# Mutating a nanobody against a PadR family regulator

Target, a PadR family transcriptional regulator from Halobacteria: MAQADMTPRQTAPELTAFQRDLLFVIASVGPAKGTTVKGTLEDYYEGEINHGRLYPNLDTLVDSGLITKGQRDKRTNEYDLTARGESVLANRRAWESERLEGVSA

Starting nanobody (the binder), numbered sequentially: QVQLVESGGGLVQAGGTLKLSCAASGSIYGILGMAWYRQAPGKQRELVASIFLGRIIEYADSVKGRFTISKDNAENTLYLRMNSLKPEDTAVYYCKASGFDGGSLPRYWGQGTQVTVSS

In silico complex, binder last:
Amino acid sequence: MAQADMTPRQTAPELTAFQRDLLFVIASVGPAKGTTVKGTLEDYYEGEINHGRLYPNLDTLVDSGLITKGQRDKRTNEYDLTARGESVLANRRAWESERLEGVSA
Amino acid sequence: QVQLVESGGGLVQAGGTLKLSCAASGSIYGILGMAWYRQAPGKQRELVASIFLGRIIEYADSVKGRFTISKDNAENTLYLRMNSLKPEDTAVYYCKASGFDGGSLPRYWGQGTQVTVSS
Repeated sequence: MAQADMTPRQTAPELTAFQRDLLFVIASVGPAKGTTVKGTLEDYYEGEINHGRLYPNLDTLVDSGLITKGQRDKRTNEYDLTARGESVLANRRAWESERLEGVSA
Repeated sequence: QVQLVESGGGLVQAGGTLKLSCAASGSIYGILGMAWYRQAPGKQRELVASIFLGRIIEYADSVKGRFTISKDNAENTLYLRMNSLKPEDTAVYYCKASGFDGGSLPRYWGQGTQVTVSS
């Protein structure tokens, strides 16, 4: 029974572009503090990301089961990608590849 | 498949320098990034330095200005030059690579190399 109802295809959750970029960063630098995730994405964007944008979006990704929020110490949180988060990114990559197949490939 | 092998660890006096290497074997496709982590006895593994998309570098606050991460793409080798070492830097240092491989997103870890800084 557990195998018989396998998901026929996985669709990306309804993620904003910002949330997807966070997943890619966390896939690369996780497990890591939020400040490391922030700094990495800021450097990629060449622009600042305020706390009021970053942390609610990280919390959304945690609530969606795509990343974990653990503790490094008593006052510092650490983020890492879950197996489901890995699947979401892999499926997105496959979807992109299918759409781009035949485009000056 | 990617295999990561760290080297360059050892015993060094405080204030000293070490250069860690992480040789990546095999074909690396779709790499998102590579990083160095460390784990001191009784502590959780922590990120030390990272390279995202081959050019975006971040350091933990505790090592900024002392450590330098770099990658030699021709040799497929990630480096960590550690200057002004402190006893608090004593840990096993691990190399990590993340990327895409045949419809999955594997994360590769090396076996680690011990760094011991005596006071």

All structures and binding effects here are computed, not measured.

## Mutant 1: G30W/F100Y

Binder Gly30 (CDR1) grazes target Arg93, while Phe100 (CDR3) rests against target Phe24, Leu89, Ala90 and Arg93. Should G30W/F100Y go into affinity maturation?

Prediction: Optional; binding seems unaffected, so the starting sequence remains the working design. Both new rings lie against Arg93 alone, and Trp30's added contact may offset those lost at 100.

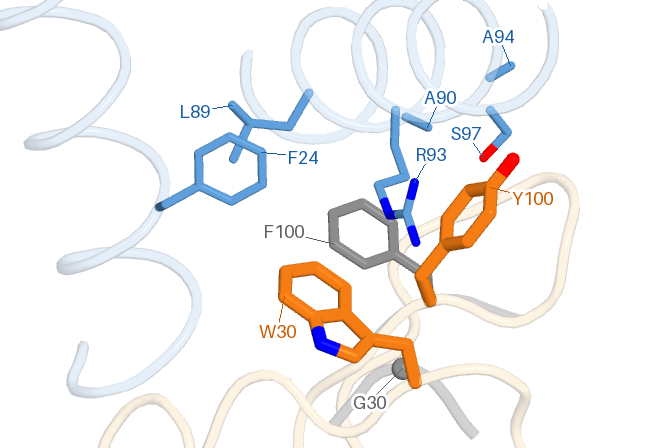
G30W/F100Y near target Phe24, Leu89 and Arg93, with old side chains gray, new ones orange and target residues blue. In every panel, a dashed line is a polar contact in that particular model; a bond that most other predictions lack is treated as absent in the text.

## Mutant 2: Y29E/M34E

Binder Tyr29 and Met34 (CDR1) make no lasting target contact. True or false: Y29E/M34E would impair recognition?

Prediction: False; recognition improves, and this becomes the working design. Glu34 only brushes target Ser28 and Glu29 stays clear, so contacts do not explain the gain.

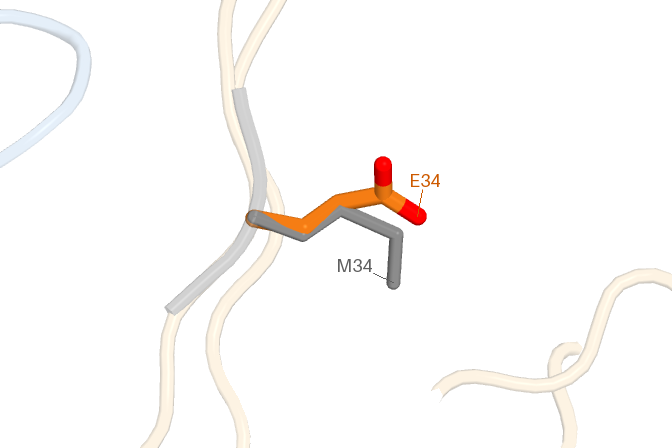
M34E, with no target residue near enough to draw.

## Mutant 3: S104L/L105Y

In CDR3, Ser104 skims target Ala90, and Leu105 sits against target Ala27 and Leu89. Does S104L/L105Y leave binding unchanged?

Prediction: No, binding goes down. Tyr105 takes over target Phe24, Leu89 and Ala90 from binder Phe100, suggesting that the rings compete for one patch.

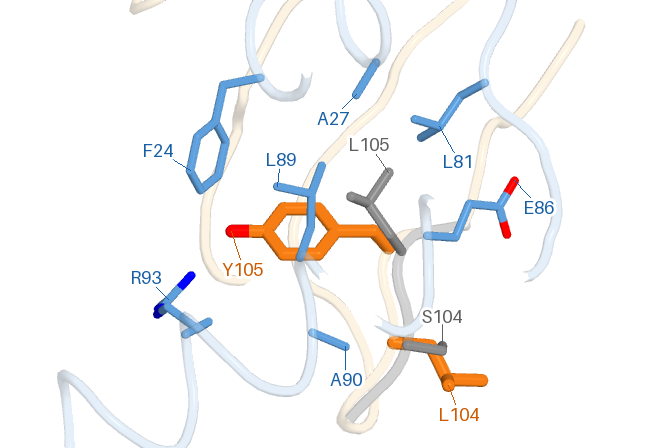
S104L/L105Y near target Phe24, Ala27, Leu89 and Ala90.

## Mutant 4: G33D/L105W

Binder Gly33 (CDR1) lightly touches target Ser28; Leu105 meets target Ala27 and Leu89. Can G33D/L105W out-bind the working design?

Prediction: No, it falls far short. No reliable complex emerges, and either the added charge or the bulky indole could be responsible.

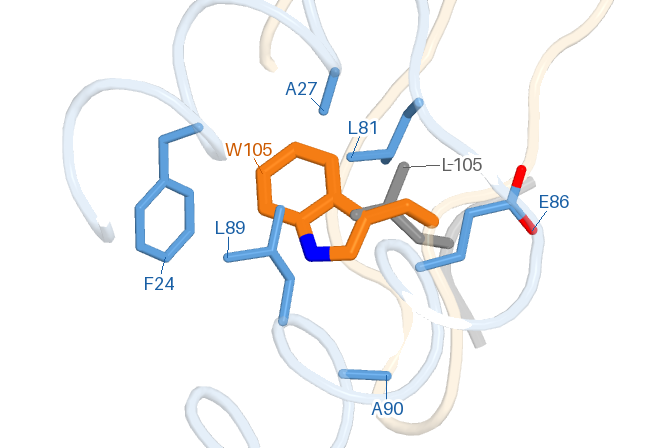
L105W laid onto the working design's pose, near target Ala27 and Leu89.

## Mutant 5: S50R/S104T

Binder Ser50 (CDR2) and Ser104 just reach target Val29 and Ala90, respectively. Does S50R/S104T bind more tightly?

Prediction: No; binding is much weaker, and the pose is uncertain. A long, charged arginine may not fit beside Val29, though its effect is not isolated.

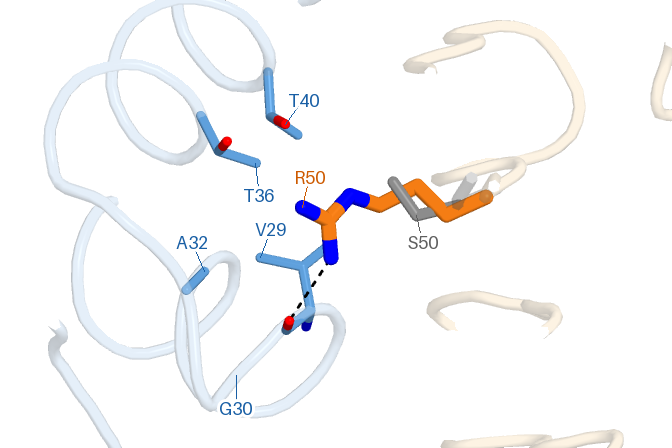
S50R near target Val29, Thr36 and Thr40.

## Mutant 6: F52W/F100V

Binder Phe52 (CDR2) nestles among target Phe24, Val25, Ser28 and Thr40; Phe100 covers the target's Leu89 patch. Would ordering F52W/F100V give a better binder?

Prediction: No, a much worse one. Trp52 trades Ser28 for target Leu41 and Tyr44, Val100 keeps only target Arg93, and binder Ser98 loses its hydrogen bond to target Ala27. Valine is probably too short to cover the patch.

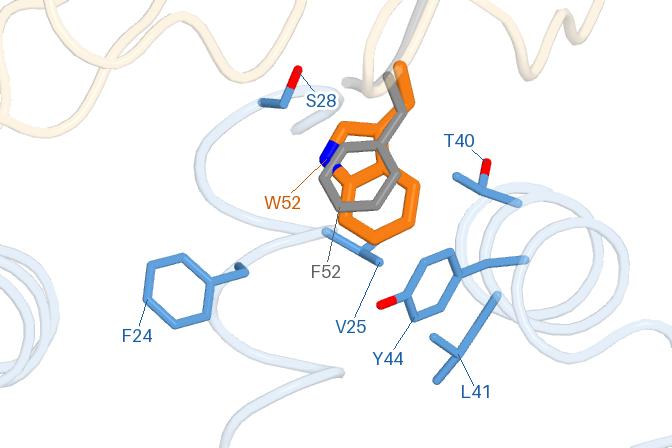
F52W near target Phe24, Val25, Thr40, Leu41 and Tyr44.

## Mutant 7: S50Q/F100W/L105G

Binder Ser50 grazes target Val29, while Phe100 and Leu105 share target Leu89. Is S50Q/F100W/L105G worth taking into maturation?

Prediction: No; it seems to undermine binding severely, leaving no trustworthy pose. Glycine removes a hydrophobic side chain while the other mutations add bulk, and any of them could contribute.

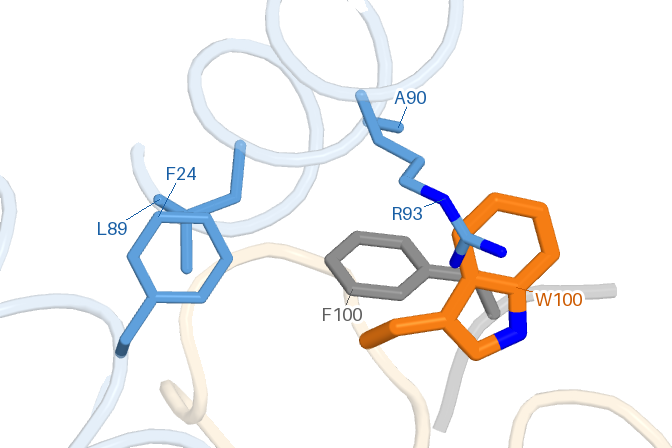
F100W superimposed on the working design's pose, near target Phe24, Leu89 and Arg93.

## Mutant 8: S50H/F100M

Binder Ser50 borders target Val29, and Phe100 spans target Phe24 and the helix carrying Arg93. True or false: S50H/F100M would impair recognition?

Prediction: True, and greatly. Met100 keeps most of phenylalanine's contacts. His50 hydrogen-bonds to target Thr40, but binder Leu47 and Glu58 lose their hold on that helix, so histidine may wedge the surfaces apart.

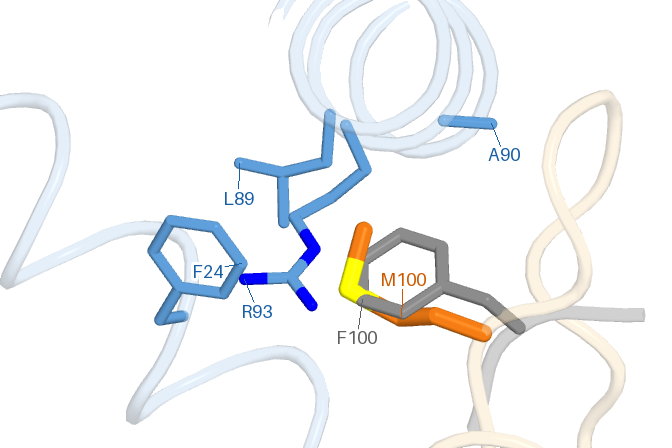
F100M near target Phe24, Leu89, Ala90 and Arg93.

## Mutant 9: R55V/E58L/S98Y

In CDR2, Arg55 brushes target Tyr44, and Glu58 lies against target Gly39 and Thr40, near the like-charged Asp43. Binder Ser98 (CDR3) hydrogen-bonds to target Ala27's backbone. Does R55V/E58L/S98Y leave binding unchanged?

Prediction: No, binding drops sharply. With no dependable pose the cause is unclear, though tyrosine may be too large for serine's place.

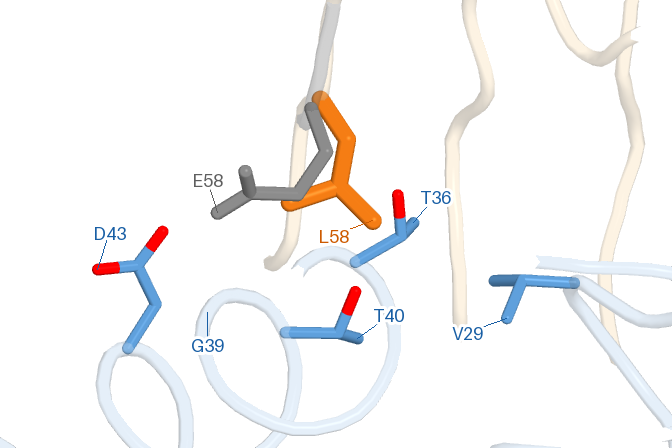
E58L placed in the working design's pose, near target Gly39, Thr40 and Asp43.

## Mutant 10: E58Y/L105I

Binder Glu58 contacts target Gly39 and Thr40; Leu105 contacts target Ala27 and Leu89. Can E58Y/L105I out-bind the working design?

Prediction: No, it falls well short, without a convincing pose. Tyrosine's bulk or isoleucine's branching near the backbone may spoil the fit.

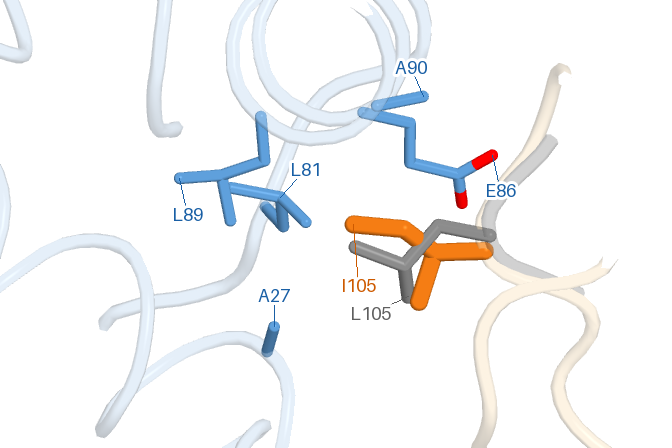
L105I near target Ala27, Glu86 and Leu89.

## Mutant 11: L53E/L105F

Binder Leu53 (CDR2) leans on target Tyr44, and Leu105 on target Ala27 and Leu89. Does L53E/L105F bind more tightly?

Prediction: No; binding is weaker. Glu53 hardly reaches Tyr44, and Phe105 exchanges Leu89 for target Leu81 and Glu86. Lost hydrophobic contact at either site could account for this.

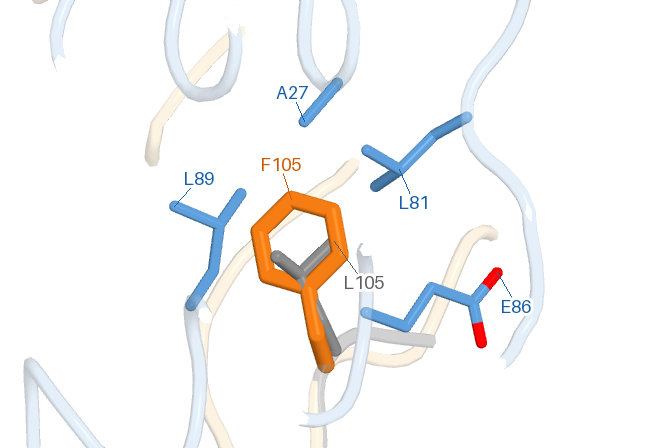
L105F near target Ala27, Leu81, Glu86 and Leu89.

## Mutant 12: F100N/L105W

Binder Phe100 covers target Phe24 and Leu89, with Leu105 alongside. Would ordering F100N/L105W give a better binder?

Prediction: No, a far worse one. Asn100 retains only target Arg93. Trp105 spreads onto Phe24 but apparently cannot replace a ring at 100.

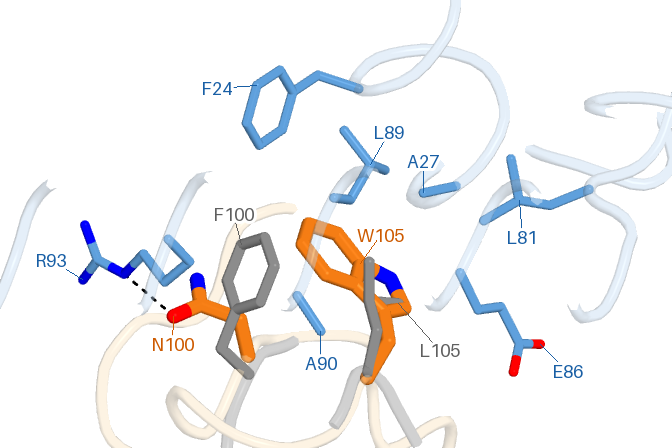
F100N/L105W near target Phe24, Ala27, Leu89 and Arg93.

## Mutant 13: E58Q/L105Y

Binder Glu58 sits close to target Asp43, and Leu105 against target Ala27 and Leu89. Should E58Q/L105Y go into maturation?

Prediction: No; it seems to weaken binding. Gln58 gains a hydrogen bond to target Gly39's backbone, but Tyr105 again displaces binder Phe100 from target Phe24 and Leu89, the likelier cause.

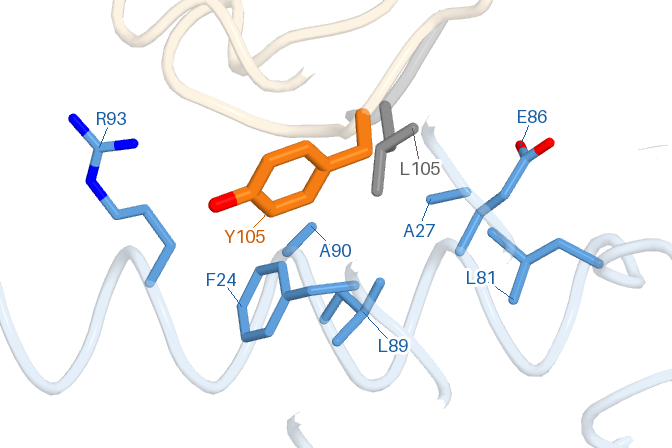
L105Y near target Phe24, Leu89, Ala90 and Arg93.

## Mutant 14: G30D/E58Q

Binder Gly30 skims target Arg93, and Glu58 faces the negative charge of target Asp43. True or false: G30D/E58Q would impair recognition?

Prediction: False; recognition improves, giving a new working design. Asp30 forms a salt bridge with Arg93, while neutral Gln58 hydrogen-bonds to target Gly39's backbone. Better charge matching at either site may explain the gain. Binder Leu105 also shifts from target Ala27 to Glu86.

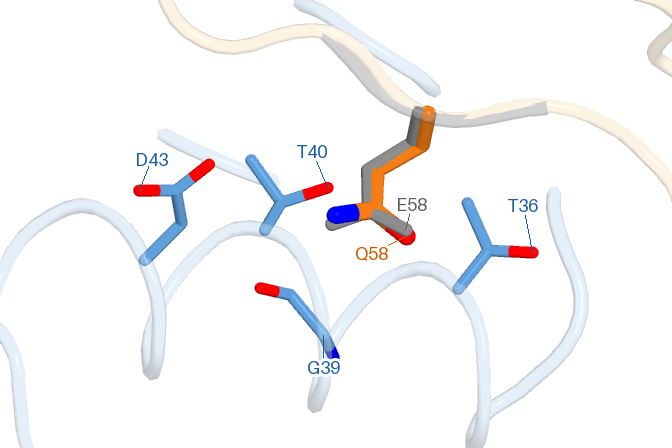
E58Q near target Gly39, Thr40 and Asp43.

## Mutant 15: D30Y/F100R

Binder Asp30 pairs with target Arg93, which also adjoins Phe100 on its hydrophobic patch. Does D30Y/F100R leave binding unchanged?

Prediction: No, binding falls steeply. Tyr30 touches Arg93 without a salt bridge, and Arg100 abandons the patch and brings positive charge near Arg93. Repulsion probably compounds the lost contacts.

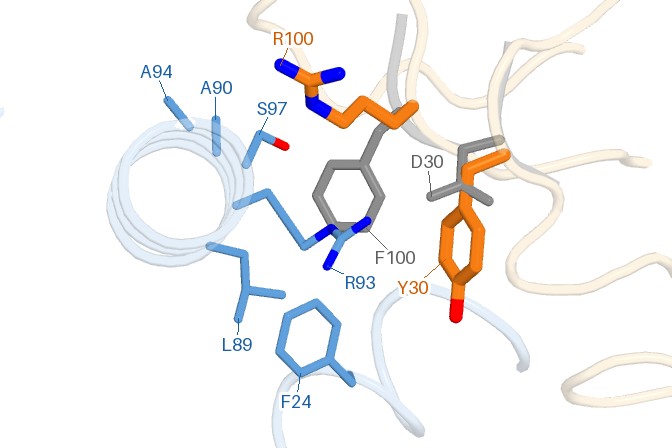
D30Y/F100R near target Phe24, Leu89 and Arg93.

## Mutant 16: I31T/S104L/P106V

Binder Ile31 (CDR1) and Pro106 (CDR3) make no persistent target contact, and Ser104 grazes target Ala90. Can I31T/S104L/P106V out-bind the working design?

Prediction: Yes, and it becomes the working design. The new side chains add no contacts; binder Leu105 regains target Ala27, while Leu32 loses target Ala27 and Ser28. Contacts offer no clear explanation, though loop shape may matter.

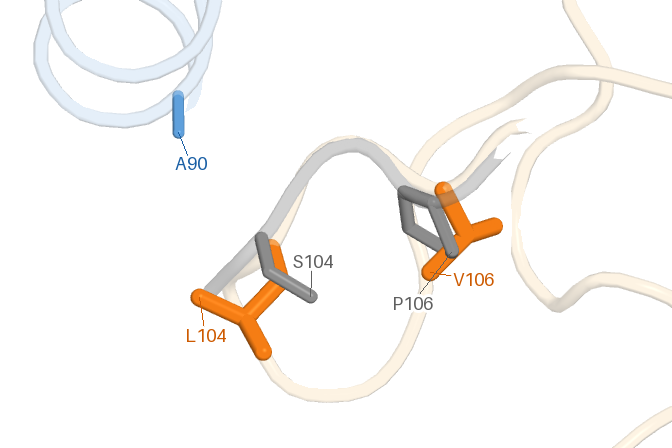
S104L/P106V near target Ala90.

## Mutant 17: F100Y/G103A

Binder Phe100 occupies the target's Phe24 and Leu89 patch, and Gly103 (CDR3) brushes target Ala90. Does F100Y/G103A bind more tightly?

Prediction: No, binding is essentially unchanged, so the working design stays. Tyr100 keeps most contacts and hydrogen-bonds to Leu89's backbone, while Ala103 reaches target Arg93 and Ala94. The contacts do not explain the lack of gain.

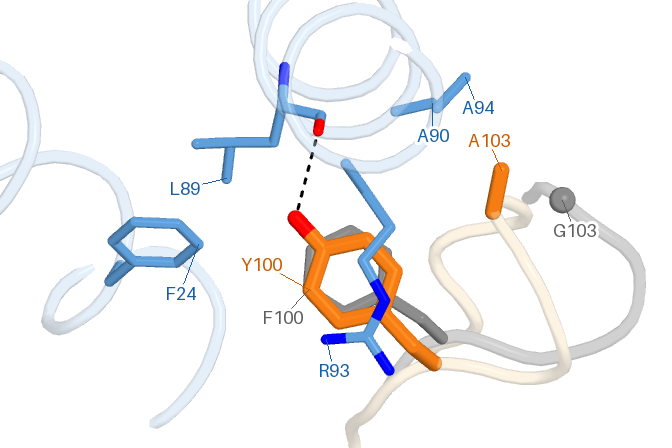
F100Y/G103A near target Phe24, Leu89, Arg93 and Ala94.

## What the target wants

Mutant 16 is the best overall. It carries Y29E/G30D/I31T/M34E/E58Q/S104L/P106V and is predicted to bind far better than the start, with a confidently modelled interface.

Final sequence: QVQLVESGGGLVQAGGTLKLSCAASGSIEDTLGEAWYRQAPGKQRELVASIFLGRIIQYADSVKGRFTISKDNAENTLYLRMNSLKPEDTAVYYCKASGFDGGLLVRYWGQGTQVTVSS

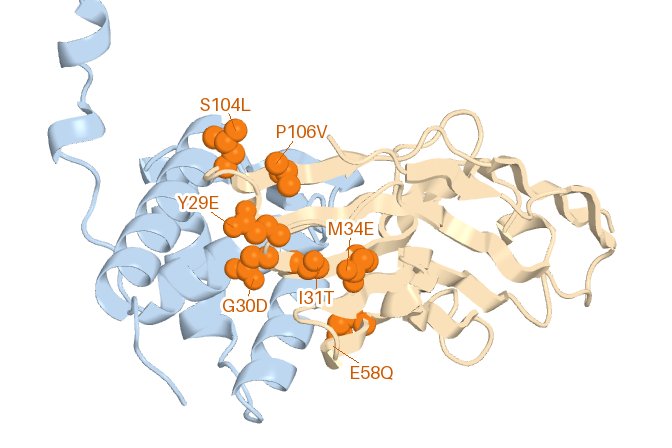
The final complex, with the target pale blue, the binder pale orange and mutated side chains as orange spheres.

Every mutant combines mutations, so individual preferences are inferences. The predictions favor phenylalanine or tyrosine at binder position 100, covering target Phe24 and Leu89, with leucine beside it at 105. They also favor keeping binder Phe52 against target Phe24 and Val25, and hydrophobic Leu53 against target Tyr44.

For polar contacts, they favor binder Asp30 opposite target Arg93 and neutral Gln58 near target Asp43. Other contacts persist but go untested: binder Tyr37 and Lys96 hydrogen-bond to the target backbone around Gly30, and binder Arg107 forms salt bridges with target Asp80 and Glu86.

The predictions argue against enlarging binder Ser50, placing a ring at 105, or putting a small or positively charged side chain at 100.